# Reading a Binder Interface, One Mutant at a Time

Let us begin on the surface the binder covers. The target is a transcription elongation factor from Flavobacteriia, possibly one domain of it. The site combines helices, strands and loops. The helices offer arginines and tyrosines, and the strands offer a greasy patch with Phe96, Phe114, Ile122 and Phe137 in or beside it. Polar loop residues, including Ser101 and Ser117, lie nearby.

Everything you will hear, from the structures to the verdicts on binding, was computed; none of it was measured.

Target sequence: MLKINVVNKCEEVIQGSINRYKERVQELSDSLADNDASNDAEDDDGSGELMADFERYNNLKDEHEKLKRAFENISYGSGKTAVTEGALVSTDTNVFLISVSLGELTTDEGDKCFVISSNAPIYEAMKGLTTGDSFTFNGVTRRIIQIN

The binder is a 93-residue minibinder, and it served as our first reference.

Starting binder sequence: MSKLVKFIAPPLILQDENGEELSFYLAKEDGKPVMYVYDDEEKYLGDITFRQEGNEIEVEVNDDMKSAISEETVEKAKEMFELQFGEDVEIKN

The two are predicted to dock like this:
Amino acid sequence: MLKINVVNKCEEVIQGSINRYKERVQELSDSLADNDASNDAEDDDGSGELMADFERYNNLKDEHEKLKRAFENISYGSGKTAVTEGALVSTDTNVFLISVSLGELTTDEGDKCFVISSNAPIYEAMKGLTTGDSFTFNGVTRRIIQIN
Amino acid sequence: MSKLVKFIAPPLILQDENGEELSFYLAKEDGKPVMYVYDDEEKYLGDITFRQEGNEIEVEVNDDMKSAISEETVEKAKEMFELQFGEDVEIKN
Repeated sequence: MLKINVVNKCEEVIQGSINRYKERVQELSDSLADNDASNDAEDDDGSGELMADFERYNNLKDEHEKLKRAFENISYGSGKTAVTEGALVSTDTNVFLISVSLGELTTDEGDKCFVISSNAPIYEAMKGLTTGDSFTFNGVTRRIIQIN
Repeated sequence: MSKLVKFIAPPLILQDENGEELSFYLAKEDGKPVMYVYDDEEKYLGDITFRQEGNEIEVEVNDDMKSAISEETVEKAKEMFELQFGEDVEIKN
């Protein structure tokens, strides 16, 4: 598993989400403008629903943009030898990237990686460890095979 | 079925078995953690409720979204919830 492929996939997923929410926000903004321009006799009830949807999707967009900024503030450079922020941690069971909270990603090459933040309880169980160390979380013991 | 909900954490993003991206937003509803689930077209698919049973977290999926989200995808969401949020979310009766 190449670290750069995991990091690139993270960026792709985050940006893709932002782009989709931006498109939805733009569609709702256009609907609000069309509703006003029509000069229909309707009350603001239809505009009220559009505005509520606009606010909801705009909040979702803002949360994803915050996630992107947090992702960009992490150093993913080579030379990681301990479990720290920005490390790719390969265990005998699964692989973790210490980054932001994204979930499980599959790279274009088919590699699976859990992308977790440094606030995650499982990171507390493994932080500072090195290759060959073991840690236990929720009754499962994992051994660190490689750190990149 | 959606209502205005304040999300309390950044979303989890998972790819389902078909490669479709799903976004899972954590909120609290009546003191219980709930994940609101959206597809990559921002369509609301439903919600997942979490309940603590001893040292394990069990999940409930409402009947309306059973065909929208596979059991495998729900299990992945539970796993990520436990890894990322386990101690930070309280389950209340």

In its model, binder helix 1 met the greasy patch through Met80 and Leu83, while binder Glu21 and Tyr25 faced the target's helices. Each mutant was compared with the reference of the moment, and replaced it only if it ranked better.

## 1. Phenylalanine in place of Tyr25

Tyr25 sat on binder strand 2. It hydrogen-bonded to target Tyr21 and lay against Tyr21 and Leu60. The mutation kept the aromatic ring but removed the hydroxyl.

The mutant ranked worse, and the reference stayed. Its model was too uncertain to show where Phe25 went. The likely cost was the hydrogen bond to Tyr21, which phenylalanine's side chain cannot make.

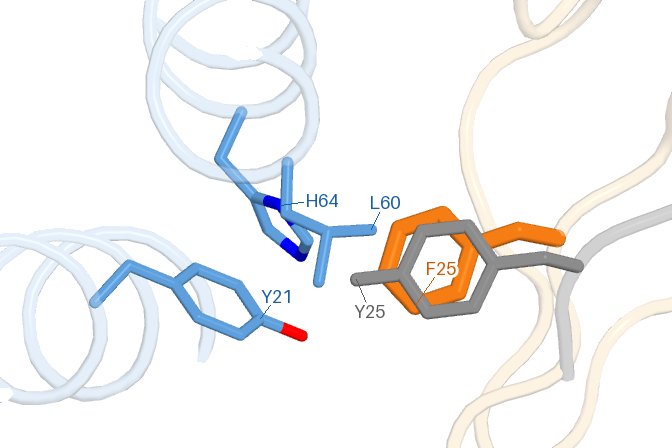
Phenylalanine in place of binder Tyr25, with target residues Tyr21, Leu60 and His64. The close-ups each come from a single predicted structure, whose polar contacts are dashed; the text goes by what most predictions agree on, which may be fewer bonds.

## 2. Phenylalanine in place of Leu12, leucine in place of Glu82

Leu12, on binder strand 1, had slight contact with target Ser101, Leu102 and Gly103. Glu82, on helix 1, made similarly light contact with Phe137 and Asn138.

By the score, the double mutant was inferior to the reference, which was kept. No new contacts could be read with confidence. Phenylalanine's larger size may have been a problem at position 12, but the two mutations were never separated.

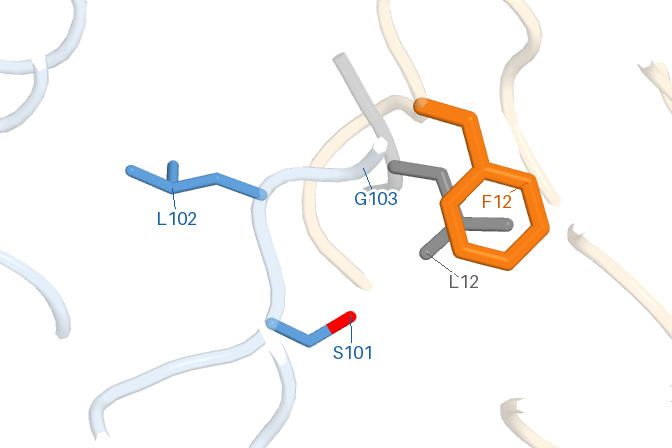
Phenylalanine in place of binder Leu12, near target Ser101, Leu102 and Gly103.

## 3. Glutamic acid in place of Met80, tryptophan in place of Gln84

Both residues were on binder helix 1. Met80 lay against target Gly103 and Phe114. Gln84 touched Ser101 and hydrogen-bonded to Ser117, both to its side chain and to its backbone.

Predicted binding was weaker, so the reference did not change. Again the model left the new side chains unresolved. One plausible cost was placing a charge at position 80, beside Phe114, though the tryptophan may have contributed too.

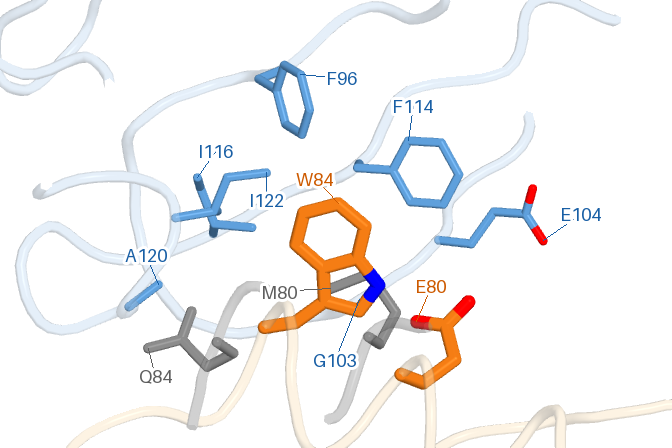
Glutamic acid in place of binder Met80 and tryptophan in place of Gln84, near target Gly103, Phe114, Ile116 and Ala120.

## 4. Glutamine in place of Glu21

Glu21, on binder strand 2, formed a salt bridge with target Arg20. Glutamine is close to it in size but carries no charge.

This mutant also ranked worse than the reference, which we retained. The new contacts were not reliably modelled. Since this was a single mutation, the lost charge is the natural suspect: a neutral side chain cannot form a salt bridge with Arg20.

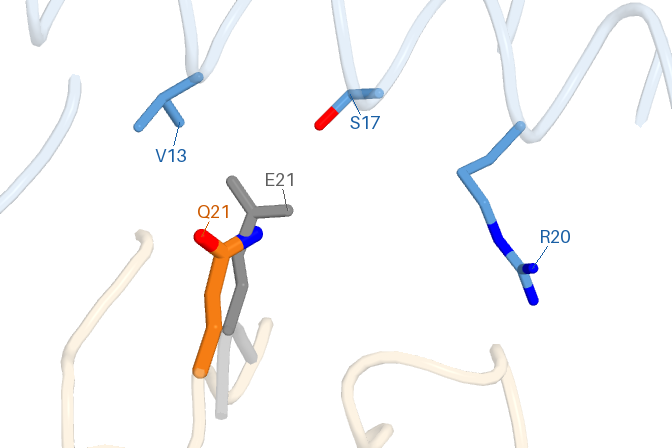
Glutamine in place of binder Glu21, with target Val13, Ser17 and Arg20.

## 5. Isoleucine in place of Leu12, aspartic acid in place of Gln84

Here were two positions we had already met. Leu12 had its light contact with target Ser101, Leu102 and Gly103; Gln84 had its hydrogen bonds to Ser117 and its contact with Ser101.

The double mutant was inferior by the score, and the reference held. Its contacts could not be trusted. Aspartic acid is shorter than glutamine and charged, so it may have replaced those polar contacts poorly, but isoleucine's share is unknown.

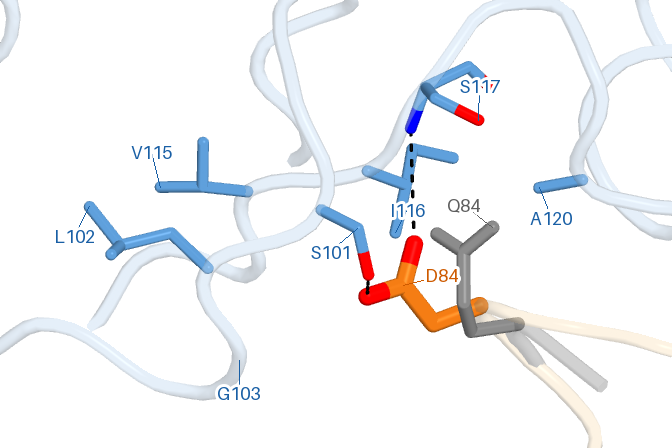
Aspartic acid in place of binder Gln84, near target Ser101, Ser117 and Ala120.

## 6. Phenylalanine in place of Leu83

Leu83, on binder helix 1, lay against target Phe114, Ile122 and Phe137. This was a single mutation, from a branched greasy side chain to an aromatic one.

Predicted binding was far stronger, and this mutant became the new reference. Phe83 kept all three contacts and added Phe96 and Arg142, along with a backbone-to-backbone hydrogen bond with Ile122. The larger aromatic surface probably suited this greasy, ring-rich patch. Elsewhere, the backbone of binder Lys3 gained a hydrogen bond to Arg56.

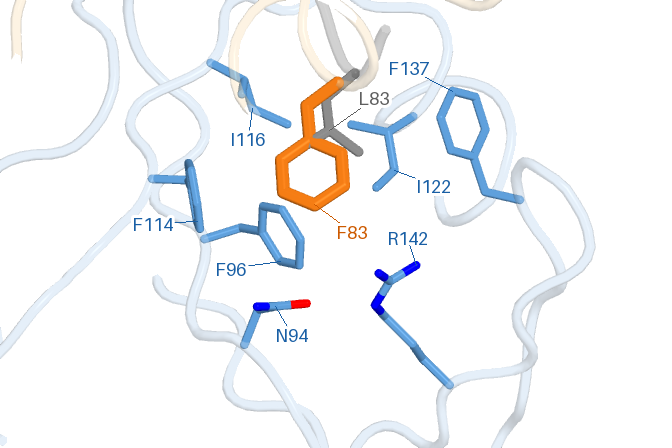
Phenylalanine in place of binder Leu83, with target Phe96, Phe114, Ile122, Phe137 and Arg142.

## 7. Aspartic acid in place of Tyr38, leucine in place of Gln84

In the new reference, Tyr38 on binder strand 3 hydrogen-bonded to target Arg56. Gln84 hydrogen-bonded to Ser101 and Ser117 and also touched Ala120.

The double mutant ranked far worse, leaving the reference in place. Neither new side chain had a dependable position. Leucine's side chain cannot hydrogen-bond to the serines, which may explain part of the drop; the rest could belong to position 38.

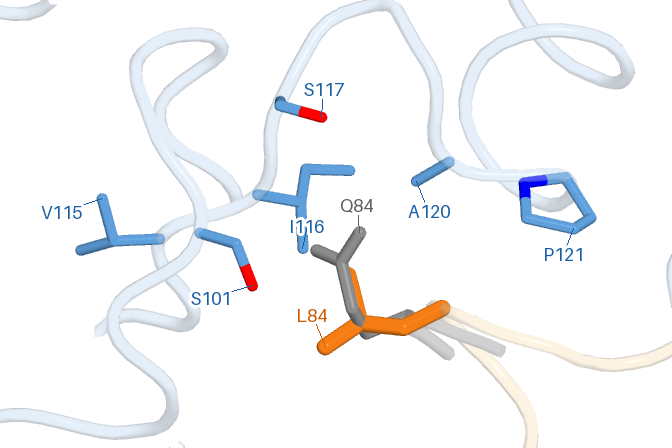
Leucine in place of binder Gln84, near target Ser101, Ser117 and Ala120.

## 8. Histidine in place of Pro11, asparagine in place of Gln15

Pro11, in a binder loop, lay against target His64. Gln15, on strand 1, had slight contact with Glu104 and Thr106.

By the score, this mutant was far inferior, and it was set aside. The whole binder shifted on the target: His11 now met Arg20, and Asn15 had no lasting contact. Binder Glu42 gained a salt bridge with Arg24, but the Lys3 backbone bond to Arg56 was lost. The contacts do not show which mutation caused the shift.

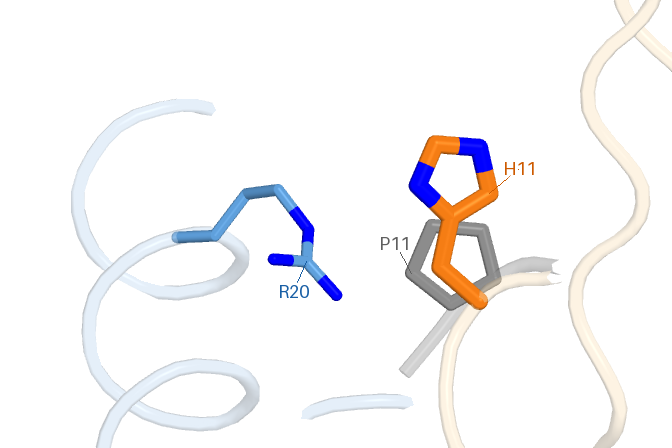
Histidine in place of binder Pro11, with the old binder laid onto the new pose and target Arg20 shown.

## 9. Alanine in place of Leu14, asparagine in place of Lys76

Leu14, on binder strand 1, had only slight contact with target Glu104. Lys76, on helix 1, formed a salt bridge with Glu104 but also sat near Lys112, another positive charge.

The double mutant ranked better and became the reference. Ala14 still touched Glu104 lightly, while Asn76 exchanged the salt bridge for a hydrogen bond. Removing the like charge near Lys112 may have helped, although the gain cannot be assigned to either mutation alone.

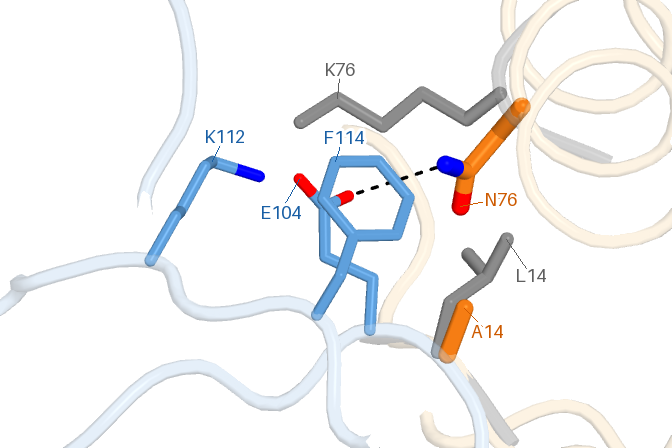
Asparagine in place of binder Lys76 and alanine in place of Leu14, with target Glu104, Lys112 and Phe114.

## 10. Aspartic acid in place of Glu42, methionine in place of Glu79

Glu42, in a binder loop, formed a salt bridge with target Arg20, and it hydrogen-bonded to and lay against Tyr57. Glu79, on helix 1, lay against Phe114.

Predicted binding was stronger, so this mutant was carried forward as the reference. Asp42 kept those contacts and added a salt bridge with Arg24. Met79 still met Phe114, where an uncharged side chain is probably the better match. The two effects were not separated.

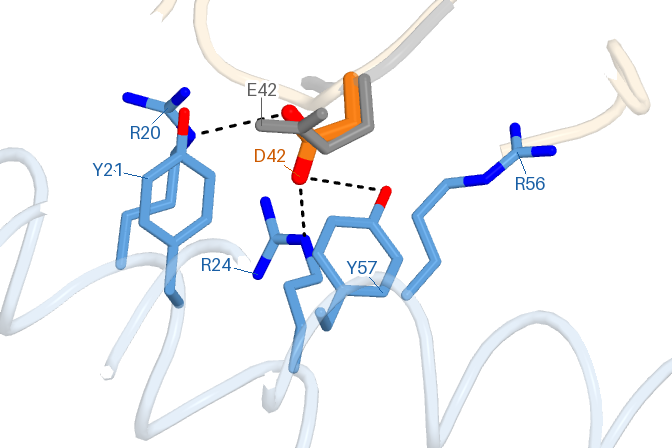
Aspartic acid in place of binder Glu42, with target Arg20, Arg24 and Tyr57.

## 11. Methionine in place of Phe83, leucine in place of Phe85

Phe83 now touched target Asn94, Phe96, Phe114, Ile122, Phe137 and Arg142. Its neighbor Phe85 had slight contact with Ser101 and Pro121.

This mutant was far inferior by the score, and the reference stood. Met83 kept Phe96, Phe114, Ile122 and the backbone bond, but lost Asn94, Phe137 and Arg142. Leu85 touched only Pro121. Replacing aromatic surface with smaller contacts was a likely cost.

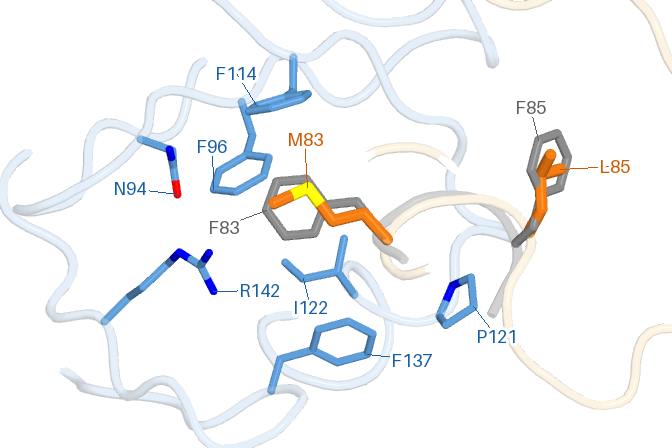
Methionine in place of binder Phe83 and leucine in place of Phe85, near target Phe96, Phe114, Pro121 and Phe137.

## 12. Tryptophan in place of Phe83, leucine in place of Gln84

Phe83 had the same broad set of contacts, and Gln84 its hydrogen bonds to target Ser117 and its contacts with Ser101 and Ala120.

The double mutant ranked far worse, and we kept the reference. Trp83 held on to Phe96, Phe114, Ile122 and Phe137, but not Asn94 or Arg142. Leu84 gave up its old contacts for Ile116. Losing the polar bonds to Ser117 probably hurt, though tryptophan may have hurt as well.

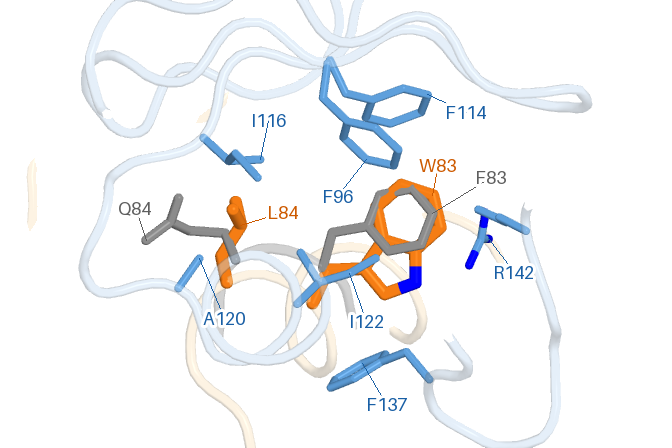
Tryptophan in place of binder Phe83 and leucine in place of Gln84, near target Phe96, Phe114, Ile116 and Ile122.

## 13. Valine in place of Leu12, serine in place of Ala14

By now Leu12 lay firmly against target Ser101, Leu102 and Gly103. Ala14 had slight contact with Glu104.

Predicted binding was far weaker, and the reference remained. Val12 reached only Leu102, which fits its smaller size; Ser14 touched Glu104 as lightly as before. Backbone bonds from binder Met1 to Asp53 and from Lys3 to Arg56 also disappeared.

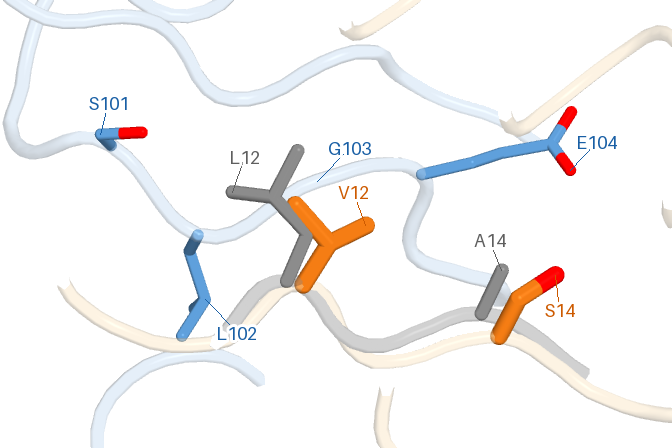
Valine in place of binder Leu12 and serine in place of Ala14, with target Ser101, Leu102, Gly103 and Glu104.

## 14. Histidine in place of Glu82, glutamine in place of Lys92

Glu82 lay against target Phe137 and Asn138 and hydrogen-bonded to Asn138. Lys92, in a binder loop, had no lasting contact.

The mutant ranked far worse than the reference and was dropped. His82 kept the hydrogen bond but not the close contact, and Gln92 still touched nothing steadily. The lost contact at position 82 may have mattered, but it hardly accounts for so large a fall.

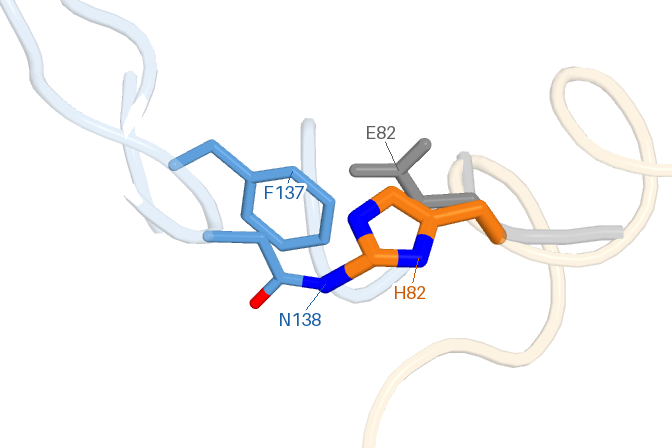
Histidine in place of binder Glu82, with target Phe137 and Asn138.

## 15. Methionine in place of Phe83, valine in place of Phe85

Phe83 again began with its six target neighbors, and Phe85 with light contact to Ser101 and Pro121.

By the score, the double mutant was inferior, so the reference was unchanged. Met83 once more lost Asn94, Phe137 and Arg142, and Val85 touched only Pro121. As before, the smaller, non-aromatic contact surface was the likely weakness.

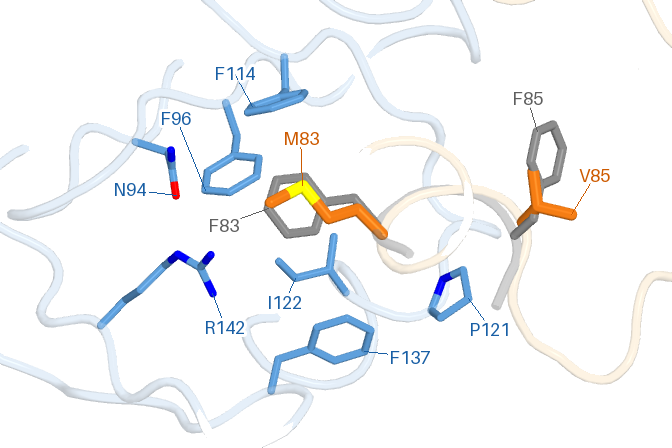
Methionine in place of binder Phe83 and valine in place of Phe85, near target Phe96, Phe114, Pro121 and Phe137.

## The design that came through

The best design was the mutant from trial 10. It carried Ala14, Asp42, Asn76, Met79 and Phe83, and ranked far better than the starting binder.

Final binder sequence: MSKLVKFIAPPLIAQDENGEELSFYLAKEDGKPVMYVYDDEDKYLGDITFRQEGNEIEVEVNDDMKSAISEETVENAKMMFEFQFGEDVEIKN

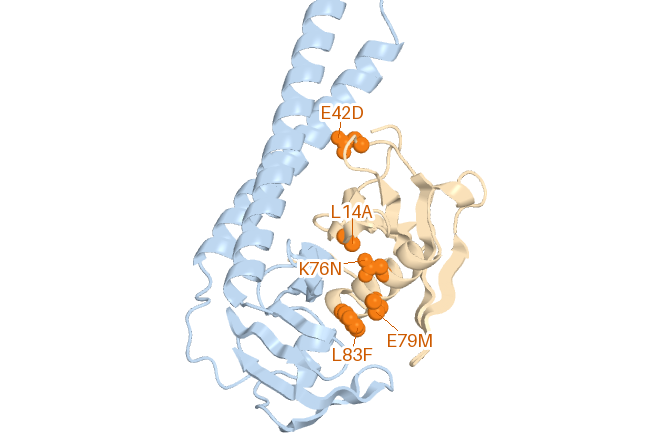
The whole final complex, with the target pale blue, the binder pale orange, and the side chains that differ from the start as orange spheres.

## What this target wants from a binder

The predictions favor an aromatic side chain at binder position 83, specifically phenylalanine, against target Phe96, Phe114, Ile122 and Phe137. That gain was isolated. Methionine and tryptophan did worse there, but always alongside another mutation. Beside it, uncharged Met79 and Met80 suit Phe114.

At position 84, the predictions favor a polar side chain that can hydrogen-bond to Ser117: glutamine outlasted tryptophan, aspartic acid and leucine, all tested in pairs. Leu12 likewise outlasted phenylalanine, isoleucine and valine, again in pairs, so a medium-sized greasy residue looks safest against Leu102 and its neighbors.

Toward the target's helices, keep Tyr25 with its hydroxyl for Tyr21, and negative charge near Arg20 and Arg24. Asp42 supplies that charge in the final model; Glu21 lost ground when neutralized in the starting design, though its salt bridge is absent from the final one. Near Glu104 and Lys112, Asn76 appears to be a good compromise.

What to avoid, then, is trimming Phe83, giving up the polar contacts of Gln84, or neutralizing the acids that face the arginines. Where mutations came in pairs, treat the lesson as a lead, and test each one alone.